Substitutions in a minibinder against a clostridial thioredoxin-like protein

A surface that mixes aromatic rings, charged side chains and exposed backbone asks several things of a binder at once: it must cover the rings, accommodate the charges and come close enough for main-chain hydrogen bonds. Such a site lies on a thioredoxin-like fold domain-containing protein from Clostridium tyrobutyricum. All structures and binding effects described here are predicted by computation, and none is measured.

Target sequence: MSDNMKPVHMFVTSWCPYCKQALSWMKELRTEDPKYTDVDIKIIDEERQPEIAKKYDYYYVPTYFVGDTKIHEGVPTKEIVKKVFDDSLK

Starting binder, 88 residues: GKLRRRRLTAEEMARLHDVVVERYPDLGSKEEIPTMSKRRFAKLMKRLLEEDGEELAAEVFADDPRARRIVAEEDEDGHYELWVEVEQ

Structure prediction before any mutation:
Amino acid sequence: MSDNMKPVHMFVTSWCPYCKQALSWMKELRTEDPKYTDVDIKIIDEERQPEIAKKYDYYYVPTYFVGDTKIHEGVPTKEIVKKVFDDSLK
Amino acid sequence: GKLRRRRLTAEEMARLHDVVVERYPDLGSKEEIPTMSKRRFAKLMKRLLEEDGEELAAEVFADDPRARRIVAEEDEDGHYELWVEVEQ
């Protein structure tokens, strides 16, 4: 069994409706496939945690990083959120 | 009165985004503008706010006459922040 699960960071704002949609898809995917409950996604609100957000290079939200790799930036899809989960588990 | 600065609330930011989309459609679409990070949006708005910051405040804060101007300023790390100047 591999212990190399990659950390996931998700950057959001409190005013972006697409961030809410992405969070909803995360909940759906975890319900549909229990292995995704093992993936801890650190949700970083750039207003509340600016010191963390400053360390990452992005221009749009929501943005997902798996480890150091940016998987997605901007308007998401459910398929993109699934890819984030799958990449973290590889 | 004395001016102070505070951050915009999420609702106020949403209203500002709507105003920007309507008045300045070349800056971005209704889909794109709300997805911008705060620093991206503040940087985009910097020049516009220098010219129109009072007019934009009047529209976004129409029910708060003490809100005088919206400003964007660069911090020590080179990241732009948005503020509203409010008369005390």

In the starting model, the binder's first helix lies against target Trp15. A binder loop passes target Tyr18 and runs along Tyr58 to Val61, leading into a second helix near target Glu46 and Glu47. Binder Asp75 and Asp77 form salt bridges with target Lys54. Each mutant is compared with the parent, the best design up to that point, and all substitutions are in the binder.

His79Tyr is predicted to improve binding. The histidine, on the third strand, packs against target Lys54. Tyrosine keeps that packing and adds a hydrogen bond to the Lys54 backbone, so the longer reach of its hydroxyl may explain the gain. This mutant becomes the parent.

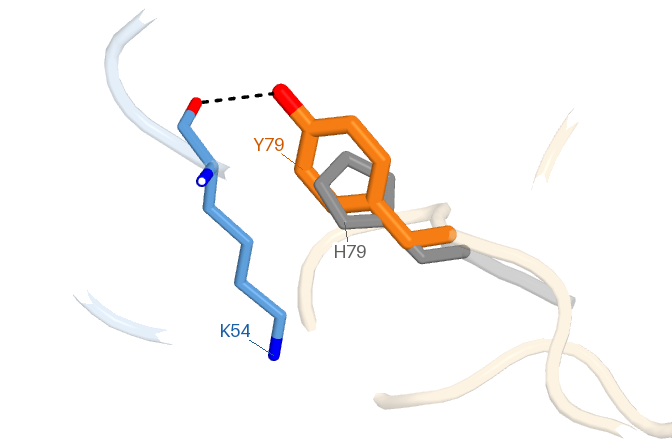
His79Tyr beside target Lys54, with the old side chain in gray, the new one in orange and target residues in blue. Each close-up shows one of several predicted models, with close polar atoms joined by dashes; the description keeps to bonds found in a majority of the models.

Glu32Gln leaves predicted affinity about the same. The loop glutamate hydrogen-bonds to target Tyr60, whereas the neutral glutamine finds no lasting partner. That bond apparently contributes little, perhaps because water serves these groups equally well. The parent keeps Glu32.

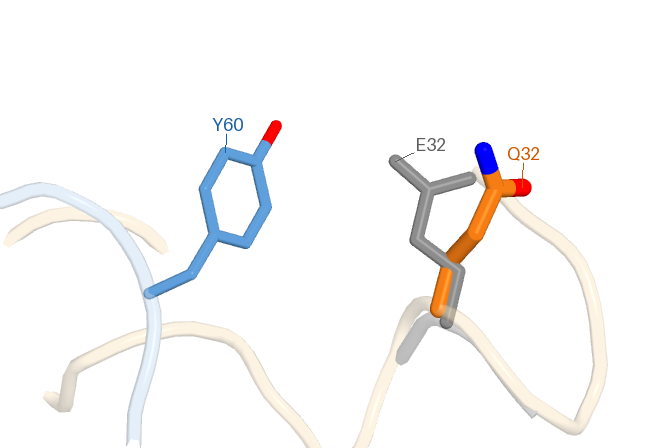
Glu32Gln with target Tyr60.

With Thr35Ser, the modelled interaction gets stronger. Both residues pack on target Tyr18 and make a main-chain hydrogen bond with Val61, so the contacts alone do not explain the difference. Losing threonine's methyl group may let the loop settle more comfortably against the target. Ser35 is carried forward.

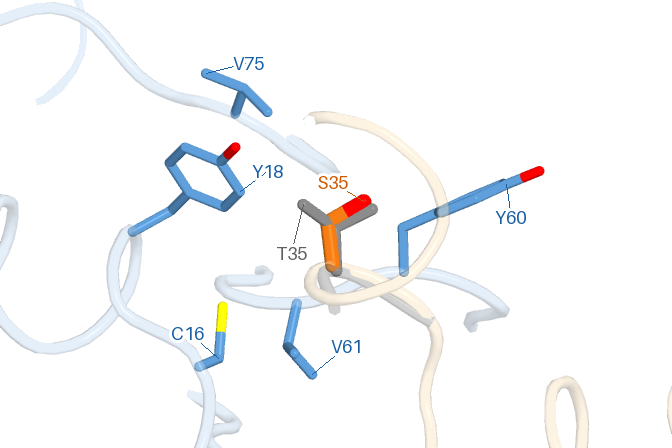
Thr35Ser among target Cys16, Tyr18, Tyr60, Val61 and Val75.

Lys38Arg is computed to be strongly unfavorable. In the second helix, lysine packs on target Trp15 and Glu47 and forms a salt bridge with Glu47. Arginine retains the backbone hydrogen bond to Glu46 and packs on that residue, but loses the Trp15 and Glu47 contacts. Binder Arg7 also loses its salt bridge to Glu47. The charge is unchanged, which suggests that the broad guanidinium group fits poorly here, and the mutant is dropped.

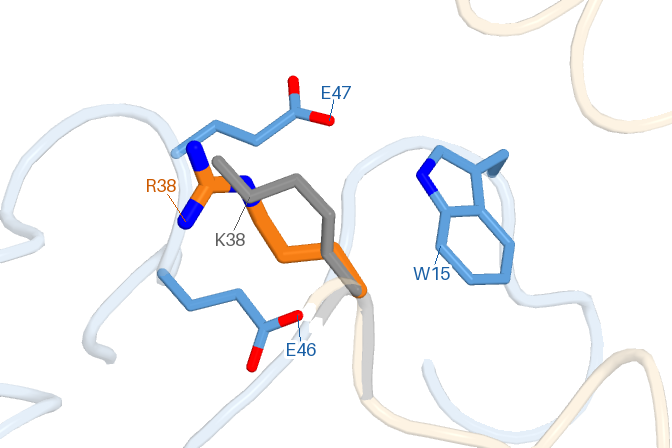
Lys38Arg with target Trp15, Glu46 and Glu47.

For Glu31Leu/Arg39Leu, predicted affinity falls sharply. In the parent, loop residue Glu31 rests on target Tyr18, and Arg39 in the second helix hydrogen-bonds to the backbone of target Ala53. A leucine side chain cannot make such a bond. However, the mutant cannot be placed reliably on the target, so its contacts are unknown and neither substitution can be singled out. Neither is kept.

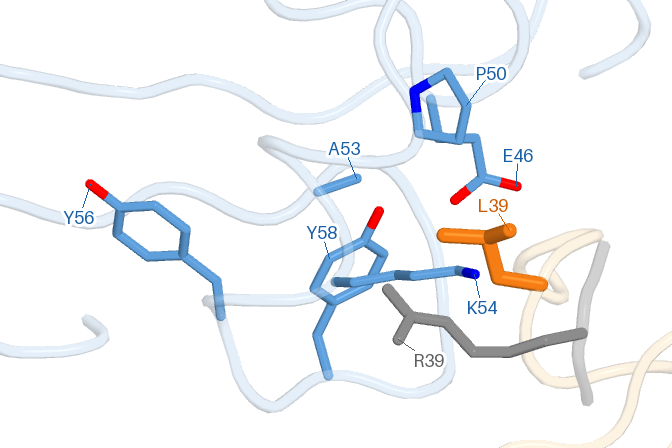
Arg39Leu, one substitution of the pair, near target Glu46, Ala53, Lys54, Tyr56 and Tyr58.

The predicted effect of His17Gln/Lys38Leu is positive. In the first helix, His17 packs on target Trp15, which glutamine only grazes. Leu38 gives up the salt bridge to target Glu47, but packs on Trp15, Glu46 and Glu47 and preserves the backbone hydrogen bond to Glu46. Binder Glu31 also gains a backbone hydrogen bond to target Tyr18. Leucine plausibly suits the indole ring and the methylene groups of the glutamates, although the credit cannot be divided between the substitutions. Both enter the parent.

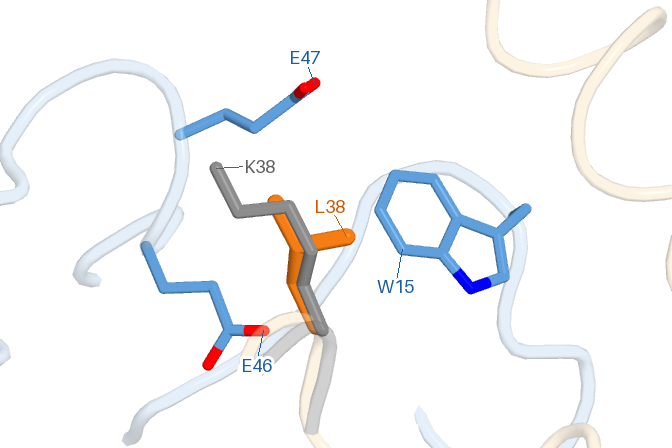
Lys38Leu, one substitution of the pair, with target Trp15, Glu46 and Glu47.

Leu8Tyr/Arg39Lys is predicted to impair binding. Loop residue Leu8 hardly reaches target Glu47, while tyrosine hydrogen-bonds to it and packs on both Glu47 and Trp15. Arg39, by now only loosely in touch with the target, gives way to a lysine that bonds to the Tyr58 backbone and packs on Tyr59. Against these additions, binder Leu38 loses its packing on Glu47, possibly because the tyrosine competes for the same surface. The parent stands.

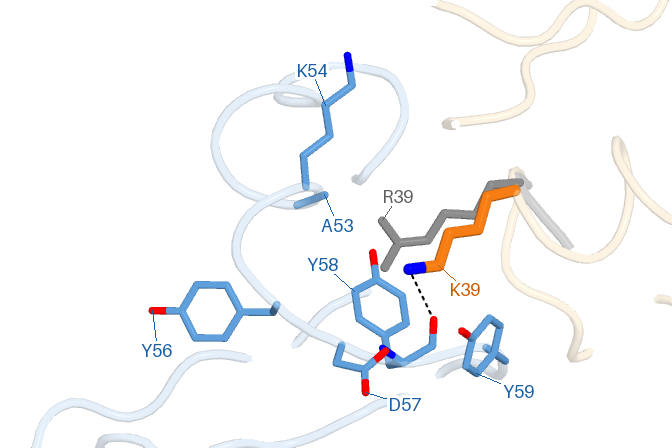
Arg39Lys, one substitution of the pair, near target Ala53, Lys54, Tyr56, Tyr58 and Tyr59.

Glu31Gln/Glu32Phe makes the modelled interaction weaker. Gln31 packs on target Tyr18 without the backbone hydrogen bond of Glu31, and Phe32 packs on target Tyr60 without the hydrogen bond of Glu32. The salt bridge from binder Arg7 to Glu47 also disappears. Since Glu32Gln lost the Tyr60 bond at no evident cost, that loss is unlikely to be the whole explanation. Both glutamates stay.

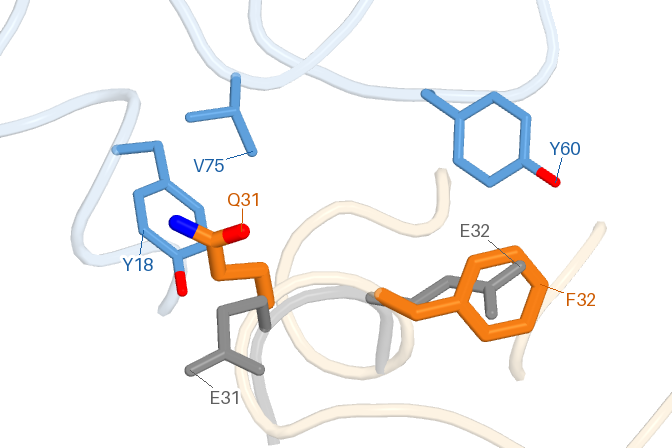
Glu31Gln/Glu32Phe with target Tyr18, Tyr60 and Val75.

Predicted affinity falls with Ala10Ile. Alanine in the first helix packs on target Ser14 and Trp15, and isoleucine touches the same residues, but the neighboring salt bridge from binder Arg7 to Glu47 is lost. The larger, branched side chain may hold this end of the helix away from the target. Ala10 is retained.

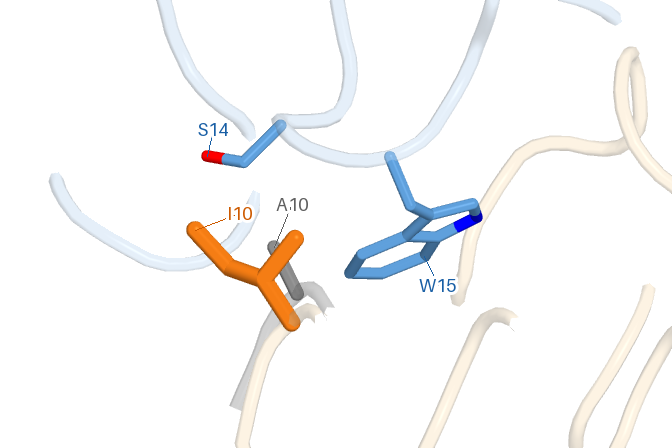
Ala10Ile against target Ser14 and Trp15.

Met13Tyr/Arg40Pro has a large negative predicted effect. Tyrosine in the first helix packs on target Trp15, as methionine does. Arg40 packs on target Tyr59 and Tyr60 and hydrogen-bonds to Tyr60, whereas proline keeps only the Tyr59 packing. Binder Ser37 also loses its side-chain hydrogen bond to the Tyr59 backbone. Proline lacks an amide hydrogen and could distort the start of the second helix, though the tyrosine may share the blame. The pair is discarded.

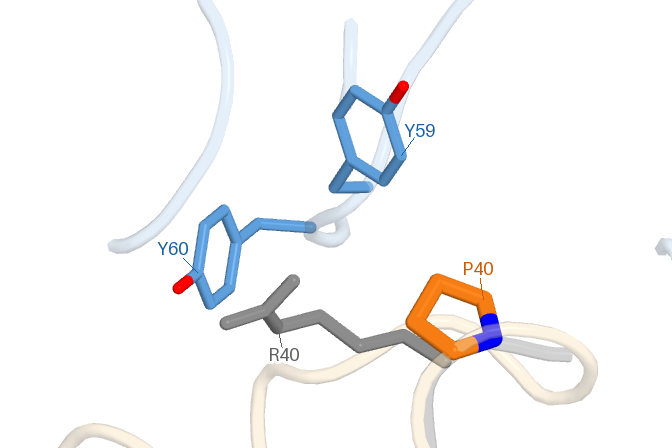
Arg40Pro, one substitution of the pair, with target Tyr59 and Tyr60.

Arg7Lys/Ala10Trp is computed to be unfavorable. The loop arginine forms a salt bridge with target Glu47, which the shorter lysine scarcely touches. Tryptophan packs on target Ser14 and Trp15, the same partners that alanine has. Either reduced reach at position 7 or crowding at position 10 could be responsible, the latter agreeing with Ala10Ile. The parent is unchanged.

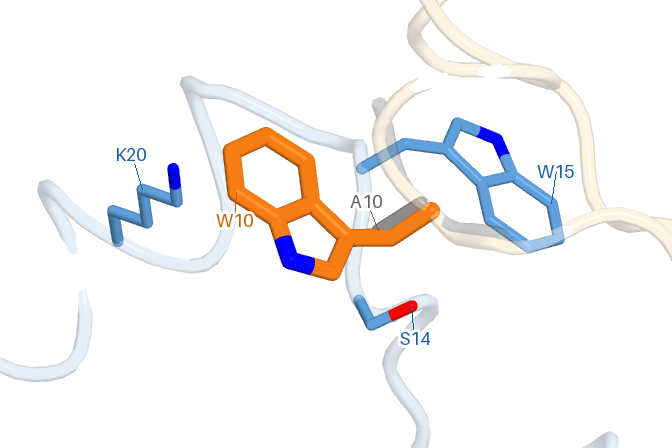
Ala10Trp, one substitution of the pair, near target Ser14, Trp15 and Lys20.

On its own, Arg39Lys is computed to be roughly neutral. Lysine again replaces the arginine's glancing contacts with a hydrogen bond to the backbone of target Tyr58 and packing on Tyr59, to no clear benefit. This points to Leu8Tyr, alone or in combination, as the likely problem in the earlier double mutant. Arg39 remains.

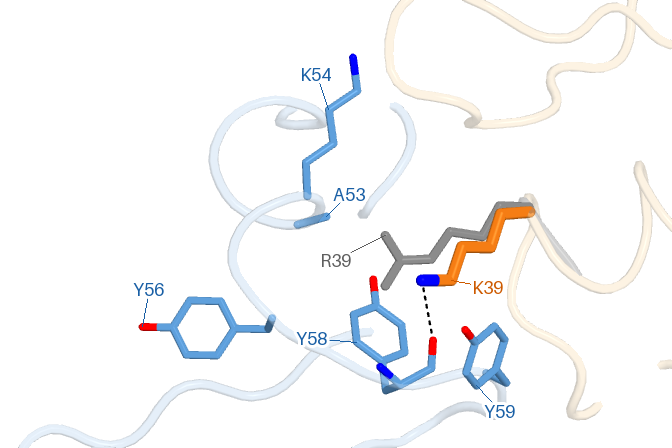
Arg39Lys alone, near target Ala53, Lys54, Tyr56, Tyr58 and Tyr59.

Ser35Phe is predicted to impair binding severely. The ring extends the packing from target Tyr18 to Pro17 and Val75, and the main-chain bond with Val61 survives. Elsewhere, binder Glu31 loses its backbone bond to Tyr18 and Leu38 its packing on Glu46. With serine preferred to threonine and strongly preferred to phenylalanine, the likely reading is that bulk here displaces the rest of the interface. The parent keeps Ser35.

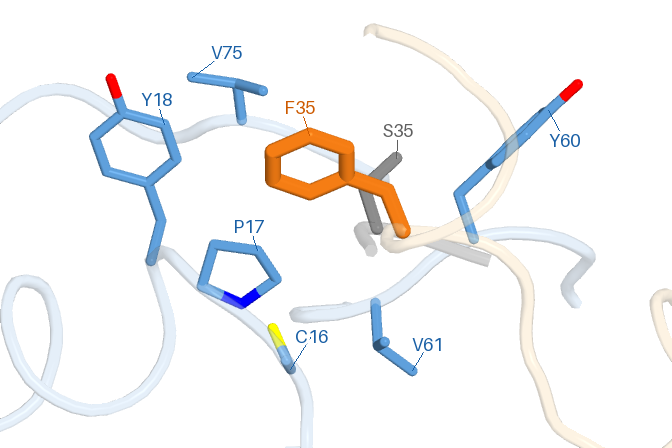
Ser35Phe among target Cys16, Pro17, Tyr18, Tyr60, Val61 and Val75.

The predicted effect of Arg40His is negligible. Histidine still packs on target Tyr59 and Tyr60, and it hydrogen-bonds to the Tyr59 backbone in place of Tyr60. A flat, polar group of either kind seems adequate against these rings. The substitution is not adopted.

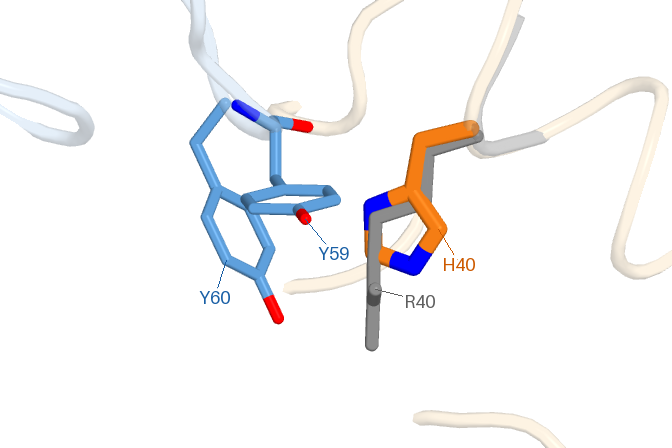
Arg40His with target Tyr59 and Tyr60.

With Lys30Arg, the modelled interaction is essentially unchanged. Both side chains at this loop position merely brush target Tyr18 and carry the same charge, so the target probably has little means of telling them apart. Lys30 stays.

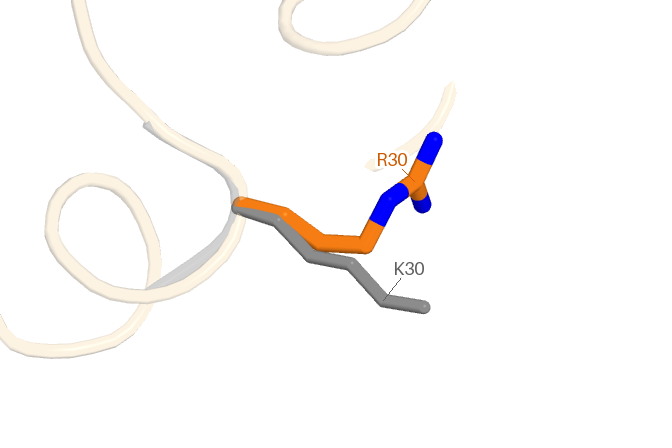
Lys30Arg, with no target residue near enough to be drawn.

Leu38Glu/Arg40Met lowers predicted affinity. Glu38 keeps the Trp15 packing and the backbone bond to target Glu46, but loses leucine's packing on Glu46 and Glu47 and brings a negative charge close to Glu46. Met40 covers target Tyr59 and Tyr60 without arginine's hydrogen bond. Binder Arg7 loses its bridge to Glu47, and Ala10 its packing on Trp15. Charge repulsion is a plausible cause, but is not separated from the methionine's effect. Neither substitution is carried forward.

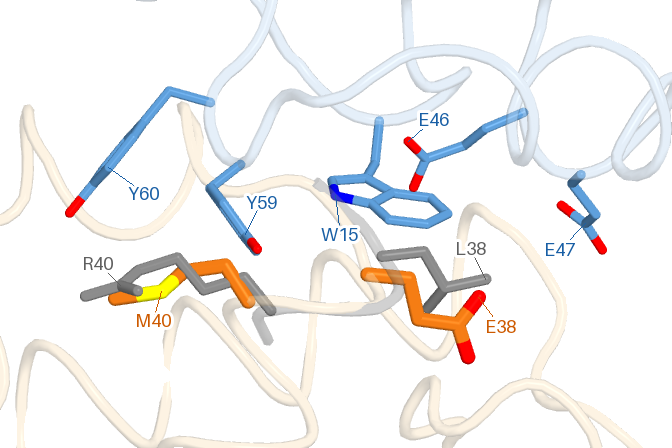
Leu38Glu/Arg40Met with target Trp15, Glu46, Glu47, Tyr59 and Tyr60.

Asp18Glu makes no appreciable difference to predicted binding. Neither acid at this position in the binder's first helix has a persistent contact with the target, so an extra methylene presumably matters little. The parent keeps Asp18.

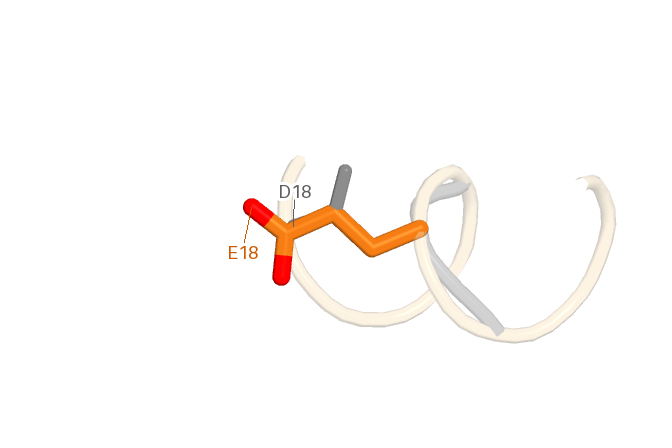
Asp18Glu, with no target residue near enough to be drawn.

The best design overall carries His17Gln/Thr35Ser/Lys38Leu/His79Tyr. Its predicted binding is far stronger than that of the starting design, and its interface is modelled with confidence.

Final binder: GKLRRRRLTAEEMARLQDVVVERYPDLGSKEEIPSMSLRRFAKLMKRLLEEDGEELAAEVFADDPRARRIVAEEDEDGYYELWVEVEQ

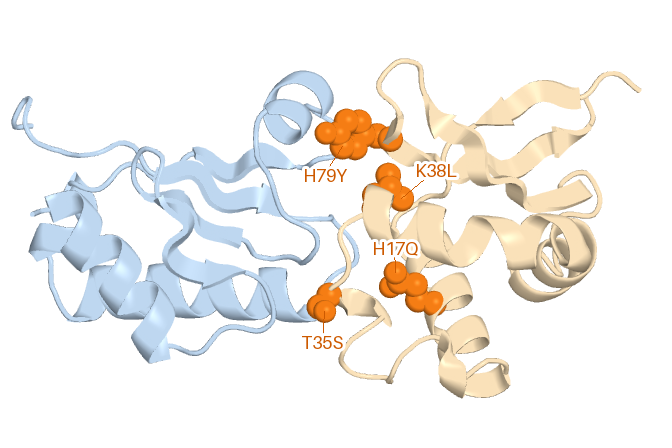
The whole final complex, with the target in pale blue, the binder in pale orange and side chains that differ from the start as orange spheres.

The predictions favor a binder whose loop lies close along the target, with Ser35 and Ser37 making main-chain hydrogen bonds to target Val61 and Tyr59, and a small side chain at position 35. Around target Trp15 they favor a small Ala10, with Met13 alongside, and the nonpolar Leu38, introduced together with Gln17, spanning the indole and target Glu46 and Glu47. The salt bridge from binder Arg7 to Glu47 is worth preserving, as it is missing from several mutants predicted to bind less well.

At target Tyr59 and Tyr60, the models accept arginine or histidine from binder position 40, a side chain that can both pack and hydrogen-bond. At target Lys54 they favor Tyr79, accompanied by the unchanged Asp75 and Asp77, although the tyrosine's hydrogen bond does not persist in the final model, where only its packing remains. Binder positions 18, 30, 32 and 39 tolerate the conservative substitutions tried.

The predictions disfavor bulk at binder positions 10 and 35 and arginine at 38. With less certainty, because they come from double mutants, they also disfavor tyrosine at 8, glutamate at 38, proline at 40 and replacing Glu31. On this target, a larger side chain that gains contacts can still lower predicted affinity, apparently by loosening the fit of other binder residues.